The target is a bacterial HEPN domain-containing protein.

Target sequence: MSMPSEALSNLAKIGKIKAEPMNRAEVDRMLVMARKRLEDASFLQISQEGRFTSAYNAIHAAALAAIRWHGYRSENRYIVFQSLGNTLDWPANKWRVLDAAHQKRNLAEYEGFLEIEESTIAELQRLANELIADVEKLVTSS

Starting minibinder: ETPAERALRRFAELAREFRRFKGTPAELRALFLELGDAYDDVDEAALAEDGPKDDDNKVFRKLMRELAALFRSMARAVRN

In silico complex, binder last:
Amino acid sequence: MSMPSEALSNLAKIGKIKAEPMNRAEVDRMLVMARKRLEDASFLQISQEGRFTSAYNAIHAAALAAIRWHGYRSENRYIVFQSLGNTLDWPANKWRVLDAAHQKRNLAEYEGFLEIEESTIAELQRLANELIADVEKLVTSS
Amino acid sequence: ETPAERALRRFAELAREFRRFKGTPAELRALFLELGDAYDDVDEAALAEDGPKDDDNKVFRKLMRELAALFRSMARAVRN
Repeated sequence: MSMPSEALSNLAKIGKIKAEPMNRAEVDRMLVMARKRLEDASFLQISQEGRFTSAYNAIHAAALAAIRWHGYRSENRYIVFQSLGNTLDWPANKWRVLDAAHQKRNLAEYEGFLEIEESTIAELQRLANELIADVEKLVTSS
Repeated sequence: ETPAERALRRFAELAREFRRFKGTPAELRALFLELGDAYDDVDEAALAEDGPKDDDNKVFRKLMRELAALFRSMARAVRN
């Protein structure tokens, strides 16, 4: 418990994240939204791009919920994902997948190109489910 | 900071200038190829790290290769 708090406090001290009081209702709503976006990713009648985006949005909402649970915020998605080592004890080999998904999503915003393998969507859905479950465990254990 | 994290940060800096690019079609194509190479560098760095064998590293490397291929496709789409 104290180690994540110290690491996050240090990030706030150097201006990478900002302190913001935790709000349990907000965190709960973010987790509900994350679950809904994950369900959208399974809706095969939308494009692969839509399903990728939905899986990514589930991931982002859950990662935001984790940092907000700890009483911080960030508008920088790279920082939010990289903070999962501190917010949920996620190893770098897991959260860097989320960074990569963010980069791919950013490219789609700039150029409108998004070529996605179906297996990539499935793996992001697996990670989204794992991330959401870990955040749910975090908030119910306290 | 790992070499992969450094390469990703460098890519993010290049991508932020992407929409404001004011060069020739040839210069834009060259930028896209450079970005493709940067993603290959990240993929290679991830392979060389501590020998990770889990599924998450395989997904990460797959995404890096997809991004590299995407930038090369964009380079081919640039018209003179």

All structures and binding changes described here are computed predictions, and none has been measured in the lab.

The first mutant combines Y39T in the binder's helix 2 with V59M in helix 3, and predicted affinity falls relative to the starting design, our template. One mutation trades a large aromatic ring for a small polar group, while the other lengthens a hydrophobic side chain. The model cannot place either binder reliably on the target, so contacts offer no explanation.

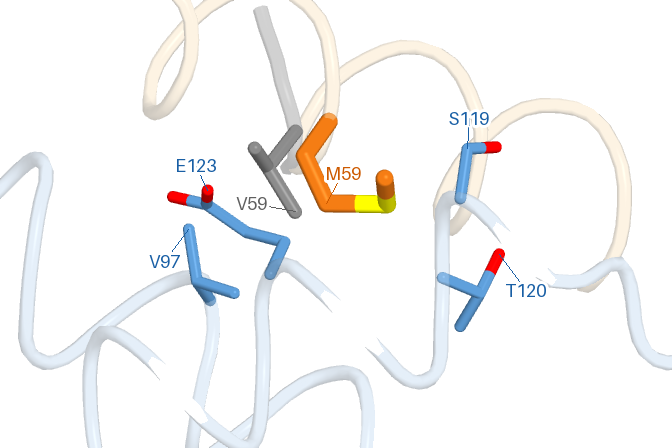
Binder mutation V59M, with the old side chain in gray, the new one in orange, and target residues V97, S119, T120 and E123 in blue. Throughout, dashed lines are the polar contacts of just the one model drawn; the description keeps to bonds found in a majority of the models.

Pairing F11Q in helix 1 with L63S in helix 3 has a negative predicted effect. Both replace hydrophobic side chains with polar ones, which could cost packing within the binder or against the target. The binding mode is still uncertain, and this mutant cannot separate the two mutations.

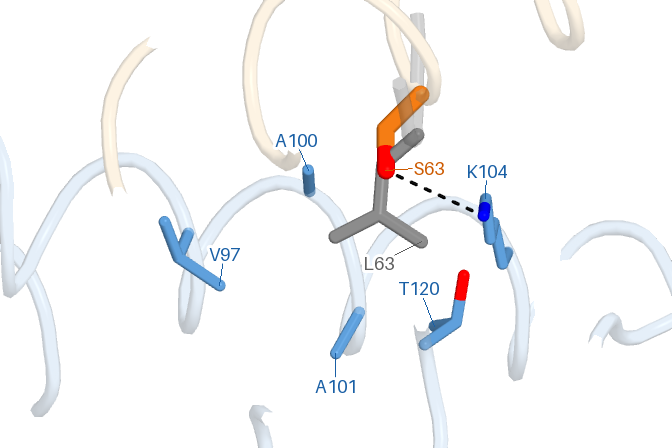
L63S on the binder, with target residues V97, A100, A101, K104 and T120.

With A46S in helix 2 and F60A in helix 3, the design is less likely to bind, by the model. Serine favors helices less than alanine does, and F60A removes an entire aromatic ring. Either could matter, but there is no dependable complex to judge from.

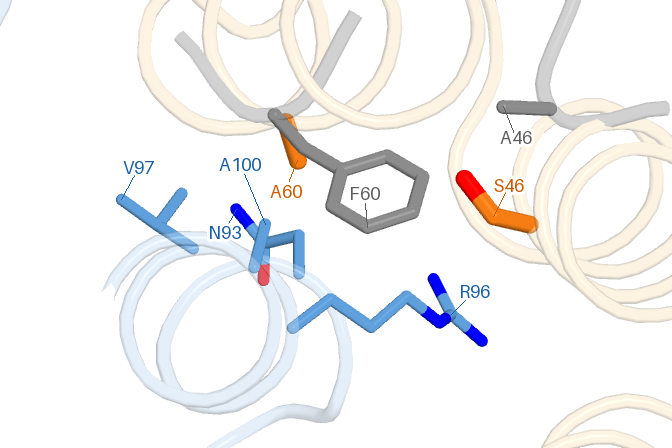
Binder mutations F60A and A46S, with target residues N93, R96, V97 and A100.

F60D and E66H, both in helix 3, together lower predicted affinity. Two mutants lacking the binder's F60 have now fared worse, hinting that its ring is useful. Each carries a second mutation, however, and neither has a well-defined position on the target.

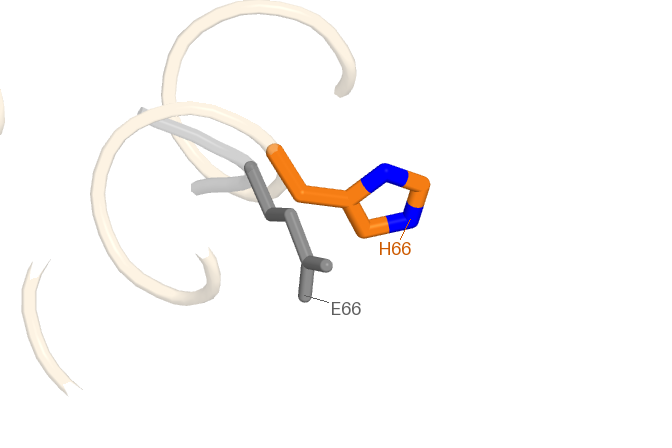
E66H, with the old binder laid onto the new pose and no target residue near enough to draw.

Combining R19K in helix 1 with E49W in helix 2 leaves predicted affinity about where it was. The first keeps a positive charge, and the second exchanges an acid for a bulky ring. Docking remains unresolved, and the template stays as it is.

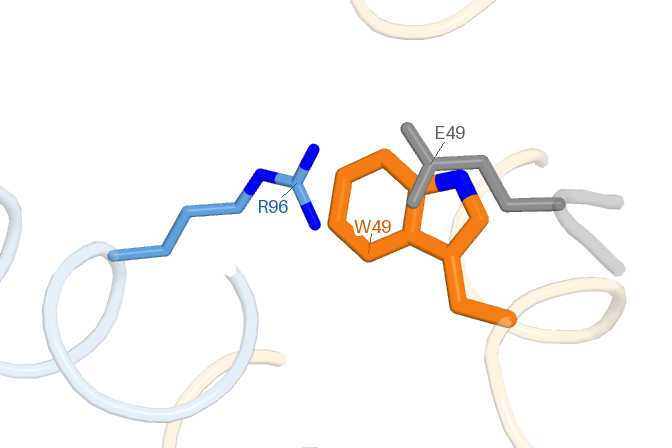
E49W on the binder, shown with target R96.

For A46Q alone, the predicted effect is negative. Glutamine puts a longer, polar side chain at this helix 2 position. The loss belongs to a single mutation this time, though without trustworthy contacts its cause is unclear.

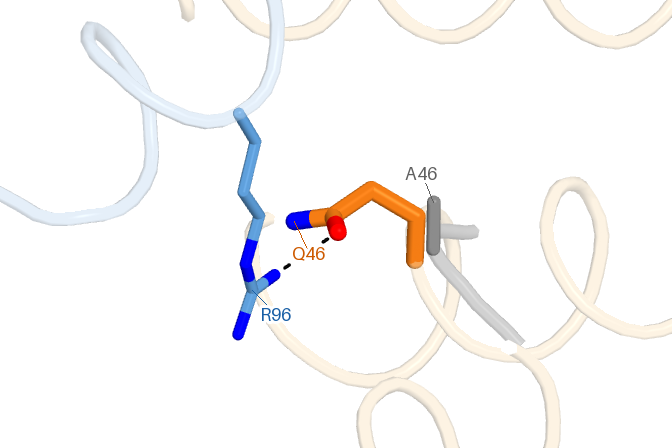
A46Q on the binder, shown with target R96.

L63I, in helix 3, makes essentially no difference to predicted binding. Isoleucine keeps leucine's size and hydrophobicity while moving the branch closer to the backbone. The model still finds no convincing placement, and the starting design remains the template.

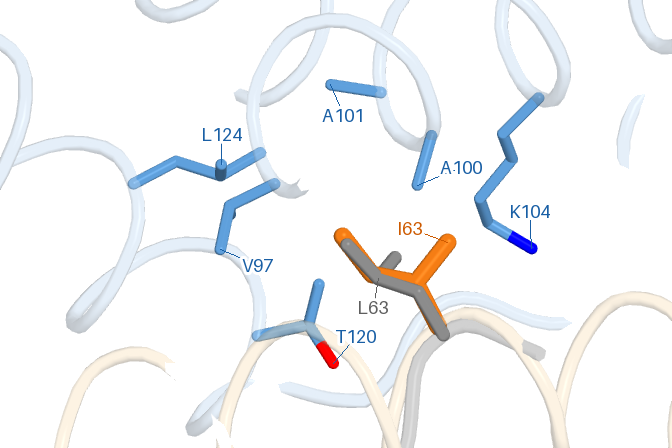
Binder mutation L63I, with target residues V97, A100, A101, K104, T120 and L124.

D55R reverses a charge in helix 3, and predicted affinity rises sharply. The binder now takes a well-defined position, with its R55 forming a salt bridge to target E123. The arginine also lies against target R126, which brings two positive charges close together. A reasonable inference is that the old aspartate was repelled by E123, and that pairing with this acid outweighs any penalty from R126. This mutant becomes the template.

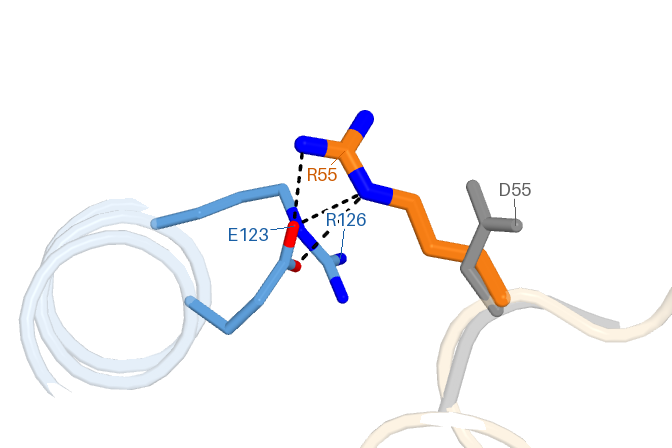
D55R on the binder, with target residues E123 and R126.

The helix 3 pair K62A and L67Q has a strongly negative predicted effect. In the template, binder K62 forms a salt bridge with target E117, whereas alanine only grazes target T120. Binder L67 rests against target Q103 and K104, while glutamine keeps contact with K104 and hydrogen bonds to it but loses Q103.

Elsewhere, binder Y39 stops packing against target Q103, and new contacts from binder L63 and E66 evidently do not compensate. The lost salt bridge and the reduced hydrophobic packing are both plausible causes, and neither mutation is kept.

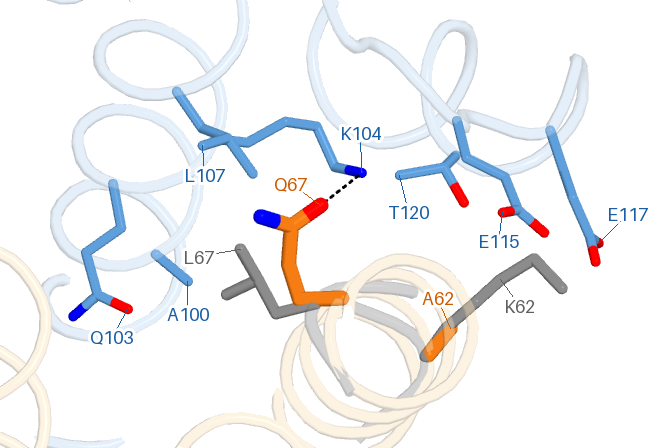
Binder mutations L67Q and K62A, with target residues including Q103, K104, E117 and T120.

On its own, F11Q makes the design more likely to bind, by the model. The phenylalanine in helix 1 sat against target Q103 and L107, while the glutamine only brushes Q103. Binder L8 gains contact with target R96 and binder M74 with target Y110, although binder N57 loses its hydrogen bond to R96.

Removing the ring may let the helices settle better against the target. The same mutation fared poorly alongside L63S, which casts suspicion on that serine, but the template was different then. F11Q is carried forward.

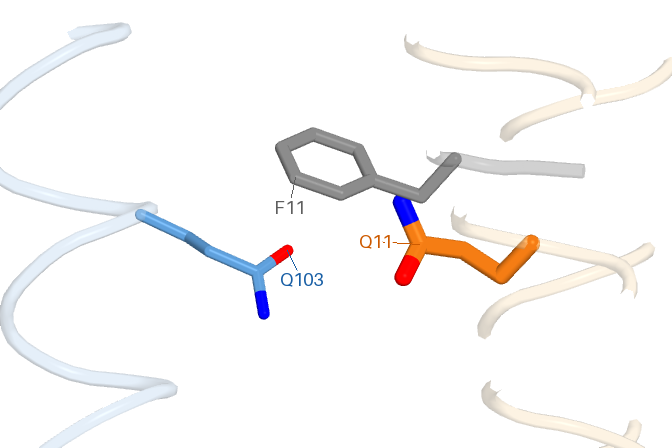
F11Q and target Q103, with the old binder laid onto the new pose.

L8E places an acid in helix 1, and the predicted effect is neutral. Leucine's packing against target R96 gives way to a salt bridge with the same residue, and binder N57 regains its hydrogen bond there. An exposed charge pair must compete with water, so it may be worth no more than the hydrophobic contact it replaces. The template keeps L8.

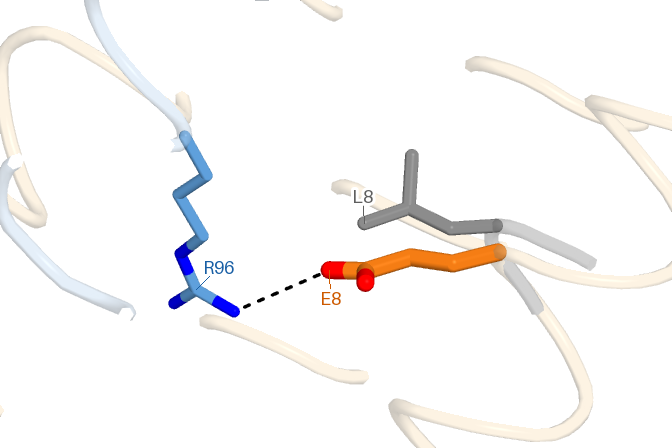
L8E on the binder, beside target R96.

With L63R in helix 3, predicted affinity falls steeply. The leucine nestles against target A100 and T120, but the arginine mutant has no reliable placement at all. Those small, uncharged neighbors probably leave a long, charged side chain poorly accommodated. That reading fits the earlier, less certain results, in which isoleucine was tolerated and the mutant containing serine did worse.

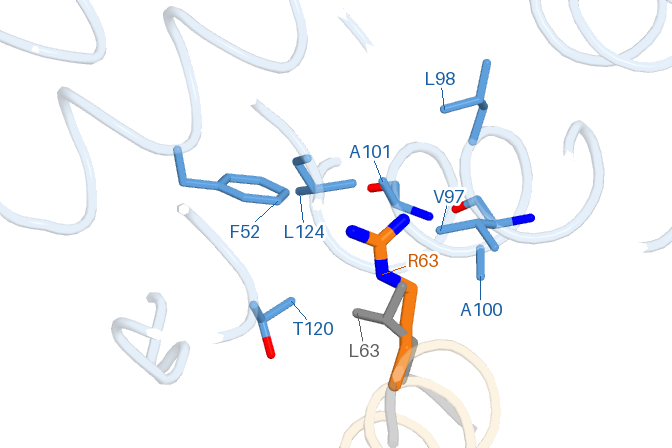
The L63R mutant laid onto the template's pose, with target residues including V97, A100, A101, T120 and L124.

Introducing L67M and S73R into helix 3 has a positive predicted effect. Methionine retains leucine's contacts with target Q103 and K104 and also reaches target L107. Binder S73 had no consistent partner, whereas arginine forms a salt bridge with E115 in a target loop. A flexible hydrophobic chain and a long basic one both seem suited to their surroundings, though their contributions cannot be separated. Both join the template.

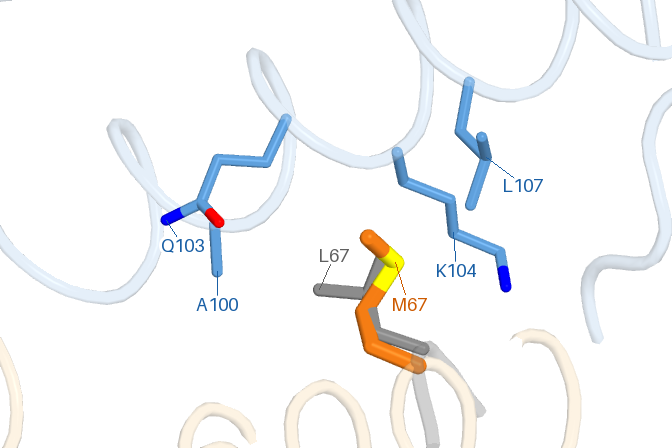
Binder mutation L67M, with target residues A100, Q103, K104 and L107.

When L8E is made on this updated template, predicted affinity falls. As before, a salt bridge replaces leucine's packing against target R96, and this time binder R73 also picks up contact with target F113. These contacts do not explain why a previously neutral mutation is now unfavorable. In neither setting does the charge pair improve on leucine, which stays.

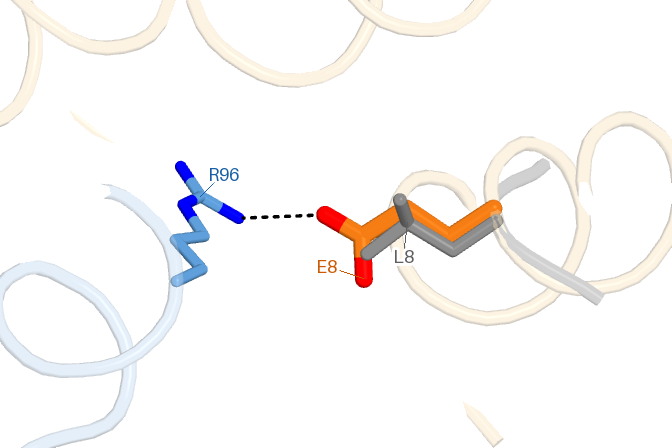
L8E in the updated template, beside target R96.

A mutant carrying F32L in helix 2 and R55G in helix 3 is far less likely to bind, by the model. Binder F32 made only glancing contact with target Y110, while R55 paired with target E123 and leaned on R126. After the change, the model can no longer settle on a binding mode.

Glycine removes the salt bridge and tends to destabilize helices. Given the large effect of D55R, that makes R55G the likelier cause, although F32L could also disturb the binder's own packing.

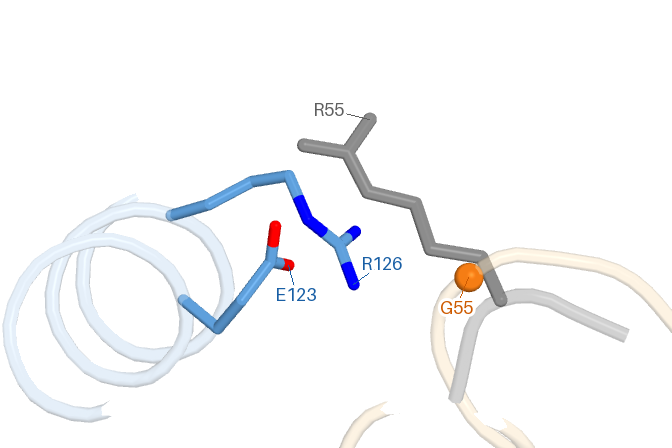
R55G on the binder, with target residues E123 and R126.

V59W enlarges a side chain in helix 3, and its predicted effect is negative. Valine fits against target V97 and E123, and tryptophan touches these plus S119 and T120. Meanwhile, binder K62 loses its packing against target E117 and its hydrogen bond to S119. Binder D56 gains contact with target N93 but also approaches the like charge of E123. The large ring seems to win its contacts at its neighbors' expense, and valine is retained.

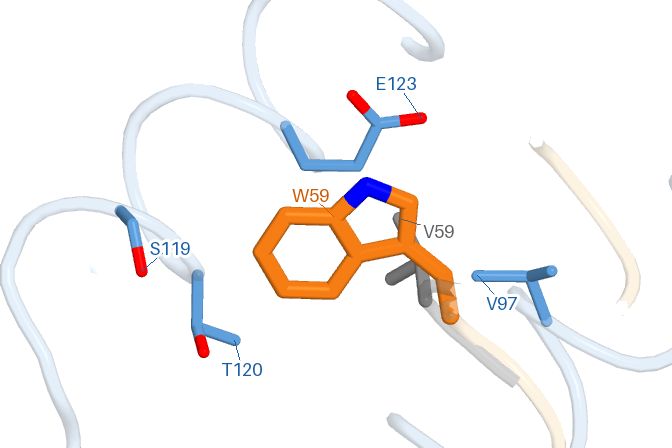
Binder mutation V59W, with target residues V97, S119, T120 and E123.

With A4L in helix 1 and L70A in helix 3, predicted affinity rises. Binder A4 scarcely reached target R96, and leucine now packs against it. At position 70 the reverse happens, as alanine gives up most of leucine's contact with target L107 and E111. Binder R73 gains a salt bridge to E111, while binder E49 loses one to R96.

The benefit could come from the added packing in helix 1, from the smaller residue making room for R73, or from both. The two mutations are kept together.

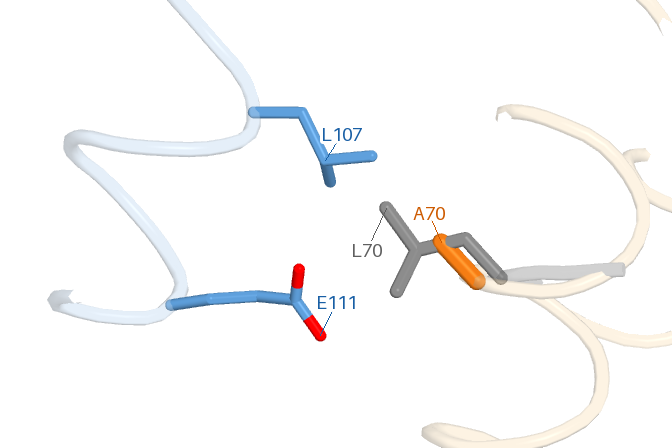
L70A on the binder, with target residues L107 and E111.

The best design of the series carries A4L, F11Q, D55R, L67M, L70A and S73R. Its predicted affinity is far above that of the start, and its interface is modelled with confidence.

Best design: ETPLERALRRQAELAREFRRFKGTPAELRALFLELGDAYDDVDEAALAEDGPKDRDNKVFRKLMREMAAAFRRMARAVRN

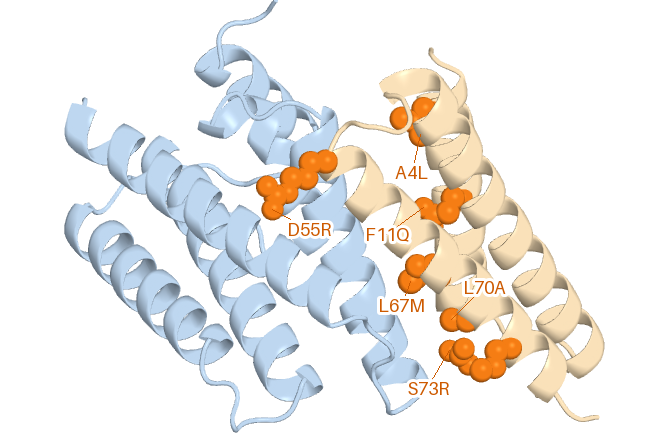
The whole final complex, with the target in pale blue, the binder in pale orange, and side chains that differ from the start as orange spheres.

Against this target, the predictions favor a binder whose helix 3 presents a hydrophobic strip flanked by charges. The clearest preference is for arginine at binder position 55, facing target E123. Basic side chains also pair with the target's other acids, K62 with E117 and R73 with E111 and E115, though both were tested only in double mutants. In the opposite direction, binder D56 and E66 pair with target R126 and K104, respectively.

Along the strip, binder V59, F60, L63 and M64 cover the area around target V97 and A100, while binder M67, F71 and M74 gather around target L107. The model favors a compact side chain at 59 and a leucine-sized hydrophobe at 63, and the best design has methionine at 67 and a small residue at 70. From the other helices, binder L4 and L8 rest against target R96, F18 meets target Y110, and Y39 hydrogen bonds to target Q103. Glutamine is preferred to phenylalanine at binder position 11, despite touching less of the target.

The predictions argue against aspartate at binder position 55, arginine at 63, tryptophan at 59 and glutamate in place of leucine at 8. More tentatively, they disfavor glutamine at 46, removing the ring at 60, and losing K62 while making position 67 polar. An added contact or salt bridge is favored only when it outweighs what it displaces.